User: The target is an AsnC/Lrp transcription regulator ligand binding domain-containing protein.

Target sequence: MTLPKTPPDSRALKRKVSAQILQLPGVSGIGVPKGQLTVYLEADSDDIRNRVREVLKTVSPETDVVFLVTGKFAKQDPD

Starting nanobody, numbered sequentially along the chain: DVQLQASGGGSVQAGGSLRLSCVASQNIDDFWFMGWYRQVPGSQRERVALIDDDYTLYAGSVEGRFTISRDNAKNSIYLQMNNLKPEDSAVYYCRALGDGEYWGQGTQVTVSS

Backbone model:
């Protein structure tokens, strides 16, 4: 199965779930890099992962989600 | 690669207004979100506002006073800050989330009582 490149429907899906997911404590962002719904977390938390999955089951139950832990919002110096 | 330049900070009396601007070096339609964050020395950077095409989100402490907007033709987002309070004093950073995460250098906002 080939992951779709940033198709138009991916932005609609992200928009549809953003309000509920971004309000969860510890969520730093949400995006669809390379067509894959991705939720960015400040710290890894099973509770937050489960809450995100609950939102997705309601709105788009067949969508896989990837979580990336980014830590707290610290200024990142360039290499 | 992607560069974000924030401007519009300054000093203002409490109750005053400022408008921040952030210009991206590429088409902002390519980002999933852009937003404004702020940081007071010694504290963690906190989210102030986010925007994409149809969706905005505000921190509770600024809701009703701040308005985020975007102008795709100018590859820019803005933060209109009204009724400023001393606790709004901070360095404000713009952020874009797309194929990566990008931050501007920040612009200082100072509100005197």
């Amino acid at each position: 199965m080939t992951l779709p490149k940033t198709p138009p429907d991916s932005r609609a899906l992200k928009r549809k779930v953003s309000a509920q997911i971004l309000q969860l404590p510890g969520v730093s962002g949400i995006g669809v890099p390379k067509g894959q719904l991705t939720v960015y977390l400040e710290a890894d938390s099973d509770d937050i992962r489960n809450r995100v999955r609950e939102v997705l089951k309601t709105v788009s139950p067949e969508t896989d989600v990837v979580f990336l832990v980014t830590g707290k919002f610290a200024k990142q110096d360039p290499d | 690669d992607v560069q974000l330049q924030a401007s519009g900070g300054g000093s203002v009396q409490a109750g005053g207004s400022l408008r921040l601007s952030c210009v991206a070096s590429q088409n902002i339609d390519d980002f999933w979100f852009m937003g404004w964050y702020r940081q007071v020395p010694g504290s963690q950077r906190e989210r102030v506002a986010l925007i994409d095409d149809d969706y905005t989100l505000y921190a509770g402490s600024v809701e009703g006073r701040f308005t985020i907007s975007r102008d795709n033709a100018k590859n820019s987002i803005y933060l209109q800050m009204n009724n400023l309070k001393p606790e709004d004093s901070a360095v404000y950073y713009c952020r874009a989330l797309g194929d990566g995460e990008y931050w501007g250098q920040g612009t200082q906002v100072t509100v005197s009582s």

Reply: All structures and binding outcomes here come from predictions, not measurements.

User: What do F31D and L97I do to the starting binder?

Reply: They are predicted to boost binding. In CDR1, Phe31 only grazes target Arg11, whereas Asp31 forms a salt bridge with it and a backbone hydrogen bond to target Lys14. In CDR3, Ile97 packs against target Gly29 and Tyr40, as leucine does. The charge pairing is a plausible cause, but the pose also shifts and binder Trp32 loses its contacts. This variant becomes the running best.

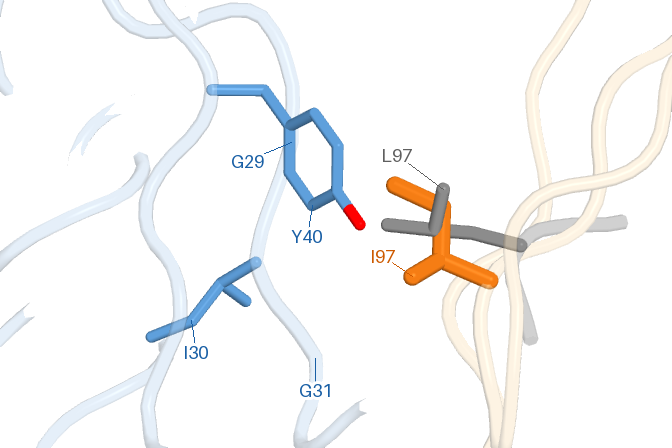
L97I beside target Gly29, Ile30, Gly31 and Tyr40, with the old side chain gray, the new one orange and target residues blue. Dashes in these pictures mark polar contacts in a single prediction; the text counts only contacts that most of the models share.

User: What about adding D29Y and I97S?

Reply: The modelled interface deteriorates sharply, and no reliable pose emerges. Binder Asp29 has no stable contact to lose, while a small, polar serine at 97 probably cannot replace isoleucine's packing on target Gly29 and Tyr40. Neither mutation is kept.

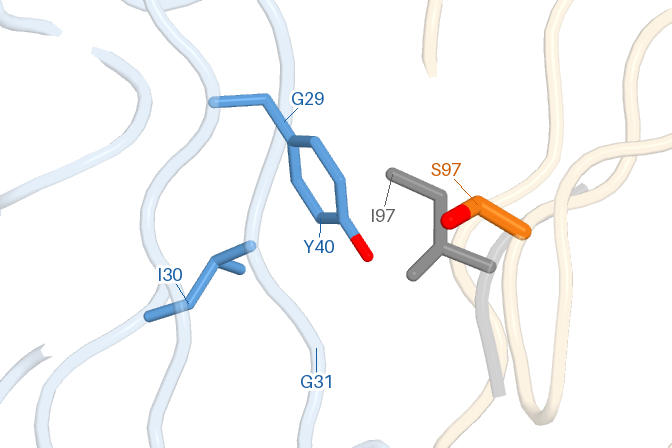
I97S near target Gly29 and Tyr40.

User: And W32Y with E101P?

Reply: This pair is predicted to diminish binding greatly, leaving the pose uncertain. In the running best, Trp32 has no steady contact and CDR3's Glu101 only brushes target Tyr40 and Thr70, so the contacts don't explain the loss.

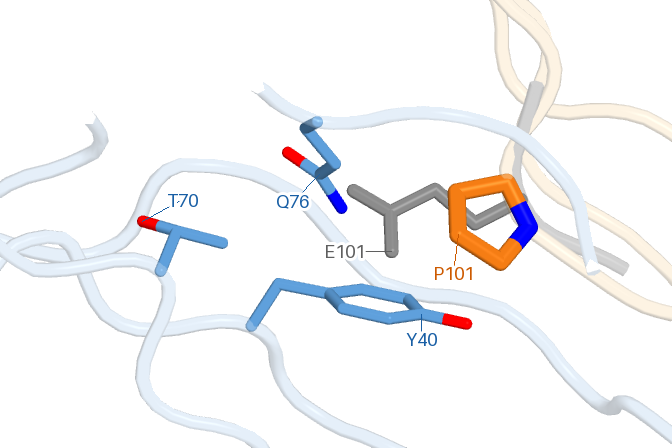
E101P near target Tyr40 and Thr70.

User: How do Y55W, R95I and I97T fare?

Reply: The modelled interface deteriorates badly, with no dependable pose. CDR2's Tyr55 normally rests on Ala19 and Leu22 of the target helix, and CDR3's Arg95 hydrogen-bonds to Ser28 on a target strand. Isoleucine cannot supply those side-chain bonds, and threonine makes position 97 more polar, so several changes could contribute.

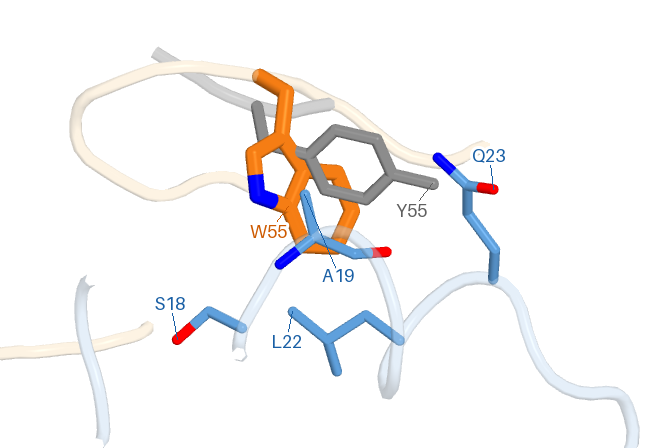
Y55W overlaid on the earlier design's pose, near target Ala19 and Leu22.

User: What happens with R95S and E101V?

Reply: They are predicted to diminish binding, and the binder's placement is unclear. Serine is probably too short to reach target Ser28 as Arg95 does, though the effect of valine at 101 cannot be separated out.

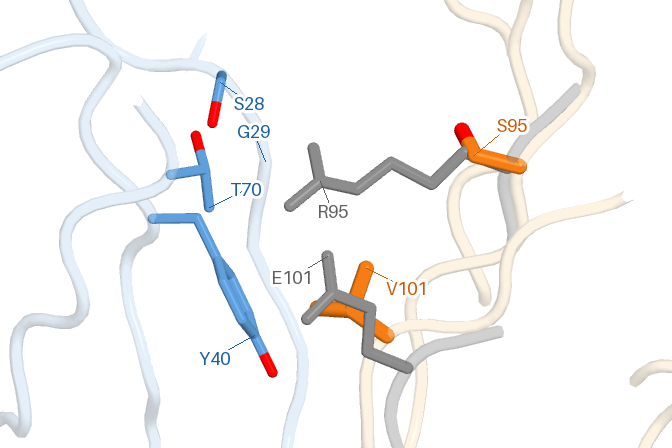
E101V and R95S overlaid on the earlier design's pose, near target Ser28, Tyr40 and Thr70.

User: And D52N with R95K?

Reply: The modelled interface deteriorates severely, with no trustworthy pose. Both look conservative, but asparagine lacks the charge for binder Asp52's salt bridge to target Lys14, and lysine offers fewer hydrogen-bonding options than arginine toward target Ser28.

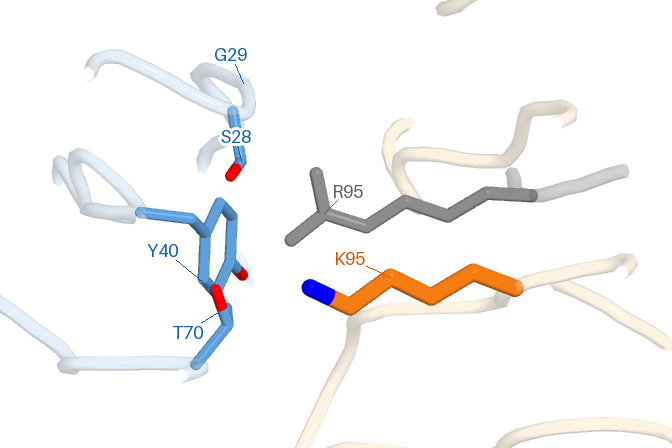
R95K near target Ser28 and Gly29.

User: What do F33A, R95L and G100Y give?

Reply: They are predicted to diminish binding substantially, and no pose is convincing. Alanine removes the CDR1 ring that lies on target Leu22 and Gly29, leucine removes Arg95's hydrogen-bonding group, and tyrosine adds bulk where binder Gly100 has no steady contact. Any of these could matter.

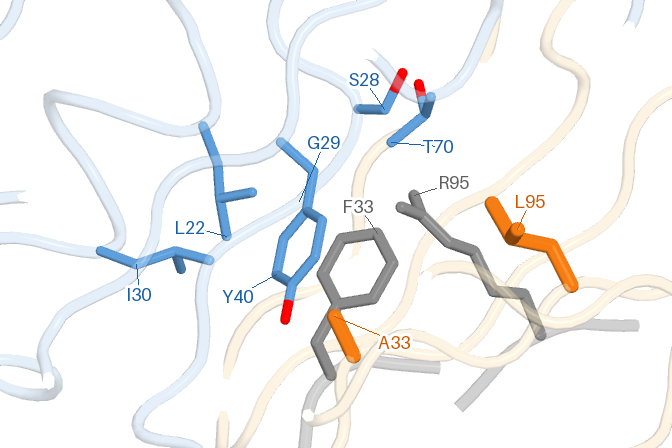
F33A and R95L near target Leu22, Ser28 and Gly29.

User: How about D52G and G100E?

Reply: The modelled interface deteriorates, and the pose is unresolved. Glycine at 52 cannot pair with target Lys14, a likely cost, and both mutations also change where the binder's loops are flexible.

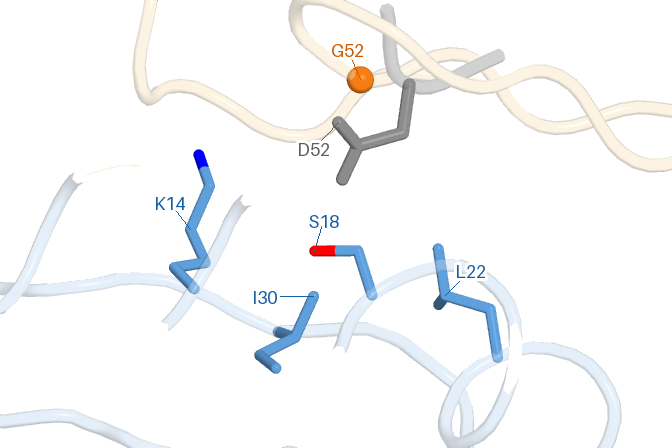
D52G near target Lys14 and Ser18.

User: And F33Y, R95L and I97L?

Reply: These are predicted to diminish binding, again without a reliable pose. Positions 33 and 97 change modestly beside target Gly29, while leucine at 95 cannot keep arginine's hydrogen bonds to target Ser28. The running best still carries only F31D and L97I.

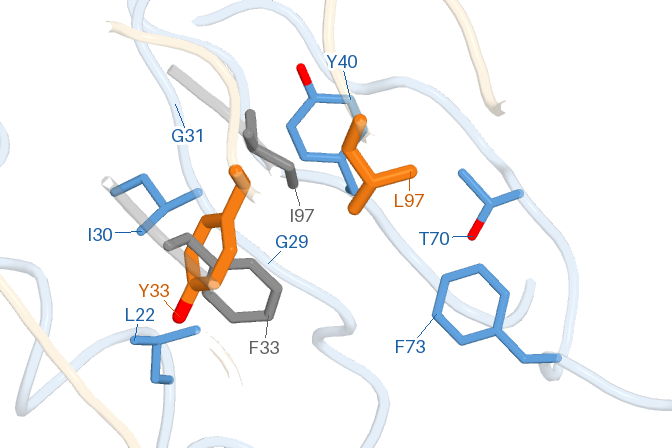
F33Y and I97L near target Leu22, Gly29 and Tyr40.

User: What comes of F33D and G98F?

Reply: The modelled interface improves greatly. Asp33 trades phenylalanine's packing on target Leu22 and Gly29 for a hydrogen bond to the backbone of target Ile30. In CDR3, Gly98 only skims target Val32 and Pro33, but Phe98 packs on Arg11 and Val32 and forms a backbone-to-backbone hydrogen bond with Val32. Binder Asp52 also gains a bond to target Ser18.

The pair seems to satisfy exposed backbone along the target strand and adjoining loop while covering nonpolar surface. Both mutations join the running best.

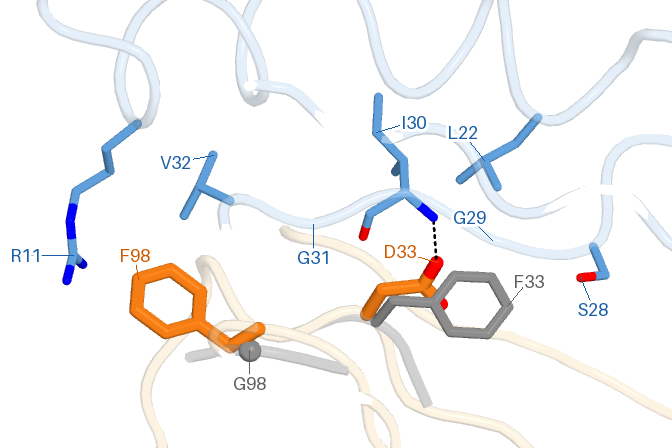
F33D and G98F near target Arg11, Leu22, Ile30 and Val32.

User: What do D33N and I97L do to that design?

Reply: They are predicted to diminish binding sharply. Asn33 loses the hydrogen bond to target Ile30, and binder Tyr37 loses one to the backbone of target Ser28. Leu97 keeps isoleucine's partners, which suggests that the weaker, uncharged acceptor at 33 is the larger problem.

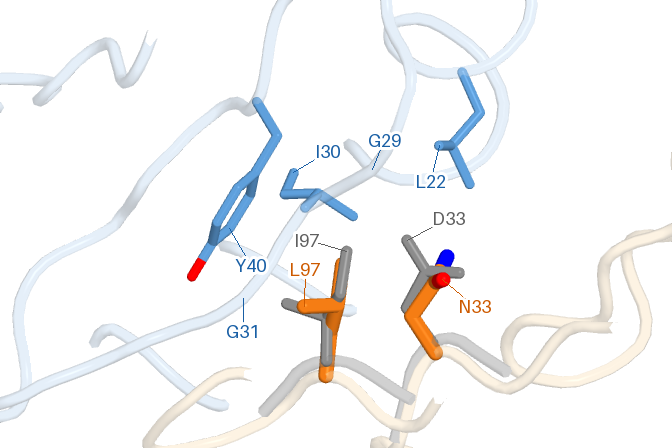
I97L and D33N near target Gly29, Ile30 and Tyr40.

User: And D31Y with Y55K?

Reply: The modelled interface deteriorates markedly. Tyr31 packs on target Arg11 and Arg15 but cannot keep aspartate's salt bridges to them. Lys55 touches target Ala19 but loses Leu22. A new salt bridge from binder Asp53 to Arg15 evidently does not compensate.

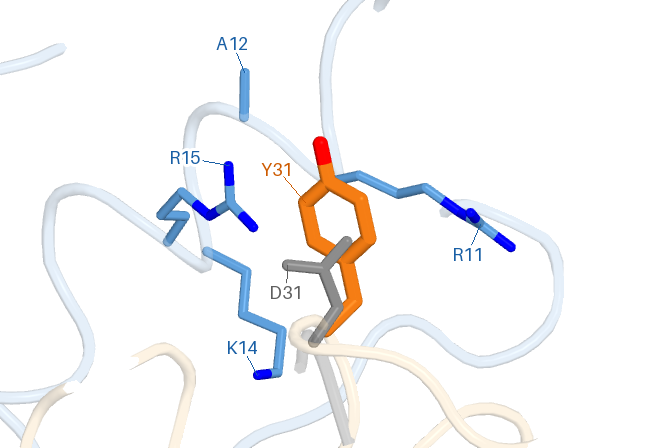
D31Y near target Arg11, Lys14 and Arg15.

User: How do D52W, Y55W and F98L fare?

Reply: They are predicted to diminish binding. Trp52 lies along the target helix but gives up the salt bridge to Lys14 and the hydrogen bond to Ser18. Trp55 loses target Leu22, and Leu98 keeps Val32 while swapping Arg11 for Lys14. The pose shifts, and although binder Asp33 now pairs with Lys14, framework Tyr37 leaves target Phe73.

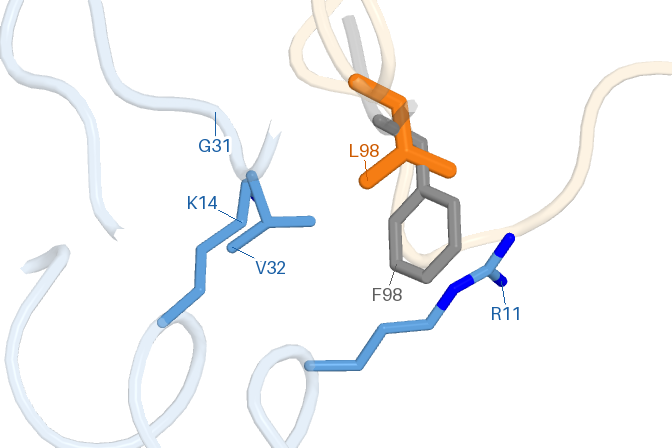
F98L near target Arg11, Lys14 and Val32.

User: What about Y55R and I97L?

Reply: The modelled interface deteriorates steeply, with no credible pose. A charged arginine probably suits target Ala19 and Leu22 less well than tyrosine's ring, though the change at binder position 97 may contribute.

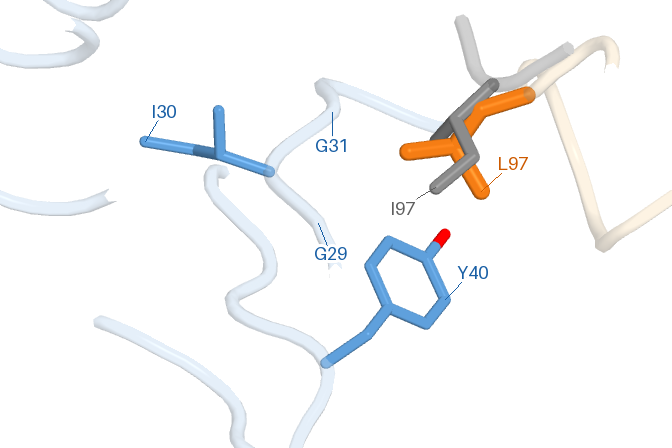
I97L near target Gly29 and Tyr40.

User: And D31N, Y55H and F98M?

Reply: The trio is predicted to diminish binding. Asn31 hydrogen-bonds to target Arg11 and Lys14 but loses both salt bridges, His55 no longer reaches target Leu22, and Met98 keeps its backbone bond to target Val32 without packing on it. Hydrogen bonds alone may be a poor substitute for charge beside this basic helix.

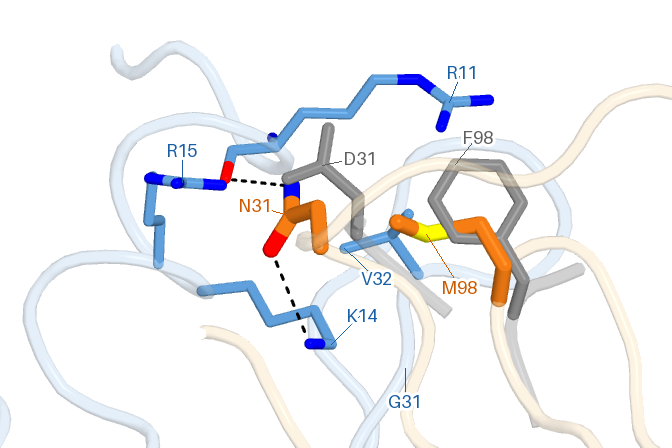
D31N and F98M near target Arg11, Lys14, Arg15 and Val32.

User: What happens with D52K and F98Y?

Reply: The modelled interface deteriorates greatly, and the pose becomes uncertain. Lysine at 52 would face target Lys14, likely turning attraction into repulsion. Tyrosine adds a hydroxyl to the ring that packs on target Arg11 and Val32, with unknown effect.

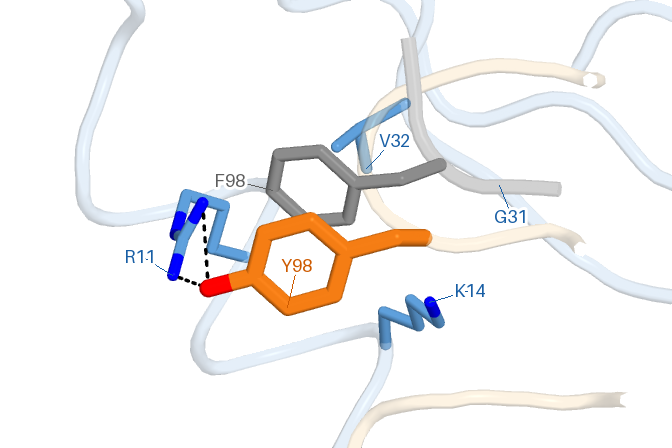
F98Y near target Arg11 and Val32.

User: How about D53Y and R95H?

Reply: Predicted binding is essentially unchanged. Tyr53 packs on target Arg15, which aspartate hardly touches, while His95 loses the hydrogen bonds to target Ser28. Binder Tyr37 loses Ser28 and Phe73, but Glu101 gains target Thr70 and Gly71. Gains may offset losses, so Arg95 is not indispensable here. The running best stays as it is.

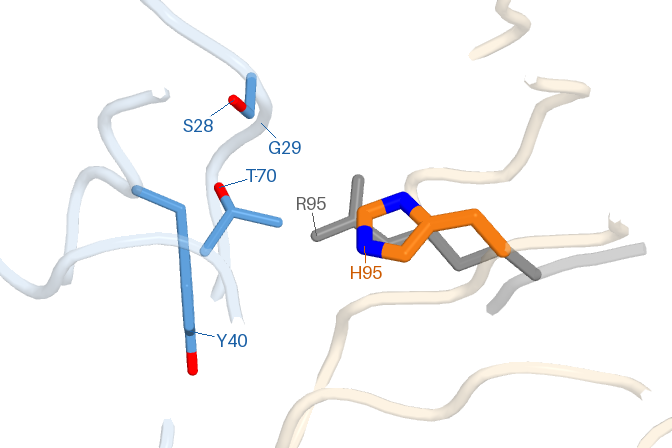
R95H near target Ser28 and Thr70.

User: And D33N, I97L and E101P?

Reply: The modelled interface deteriorates. Asn33 again lacks the bond to target Ile30, although Leu97 now packs on that residue, and Pro101 largely loses target Tyr40. Binder Tyr37 also leaves target Phe73, and Asp52 lets go of Ser18. The loss is smaller than with D33N and I97L alone, for no clear reason.

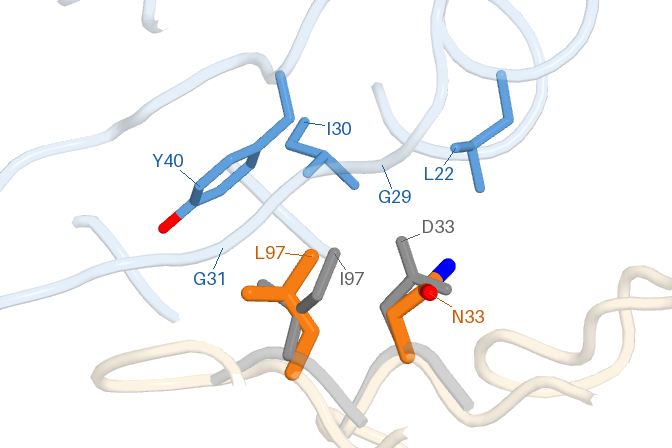
I97L and D33N near target Gly29, Ile30 and Tyr40.

User: What do M34L, L57K and E101I give?

Reply: They are predicted to boost binding. In CDR2, Leu57 only grazes target Leu22, whereas Lys57 hydrogen-bonds to its backbone. Ile101 keeps glutamate's packing on target Tyr40 and adds Phe73, plausibly a better match for those aromatic rings. Position 34 has no steady contact before or after. Binder Tyr55 gains target Gln23, while Tyr37 loses its bond to Ser28. All three mutations enter the running best, with none singled out.

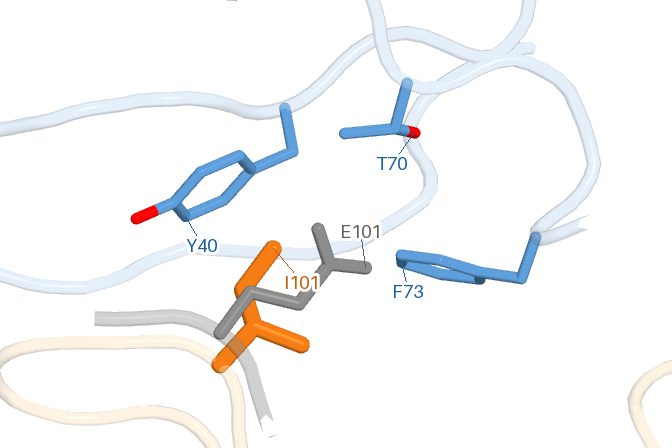
E101I near target Tyr40, Thr70 and Phe73.

User: Which design is best overall?

Reply: The one carrying F31D, F33D, M34L, L57K, L97I, G98F and E101I. It is predicted to boost binding greatly over the start, though its modelled interface is only moderately confident.

Final sequence: DVQLQASGGGSVQAGGSLRLSCVASQNIDDDWDLGWYRQVPGSQRERVALIDDDYTKYAGSVEGRFTISRDNAKNSIYLQMNNLKPEDSAVYYCRAIFDGIYWGQGTQVTVSS

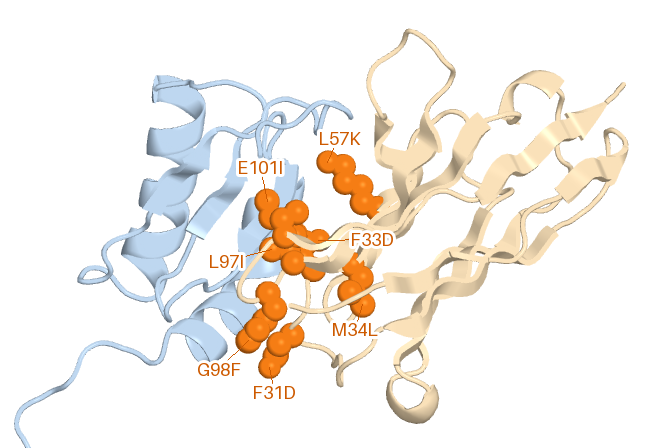
The final complex, with the target pale blue, the binder pale orange and side chains that differ from the start as orange spheres.

User: What does this target want from a binder?

Reply: The predictions favor acidic side chains facing its basic helix: binder Asp29 and Asp31 against target Arg11, Asp31 also against Arg15, and Asp52 against Lys14 and Ser18. They also favor hydrogen bonds to exposed target backbone, from binder Asp33 to Ile30, Lys57 to Leu22, Arg95 to Ser28 and the main chain of Phe98 to Val32.

Nonpolar and aromatic side chains cover the rest. Binder Tyr55 sits on target Ala19 and Leu22, Phe98 on Arg11 and Val32, Ile97 and Ile101 on Tyr40, and Ile101 with framework Tyr37 and Trp103 on Phe73.

The predictions disfavor variants that remove the negative charge at binder positions 31, 33 or 52, replace Tyr55 or Phe98, or make 97 small and polar. Most replacements of Arg95 also fare poorly, with histidine alongside D53Y the exception. Since every variant combines mutations, these single-position preferences remain inferences.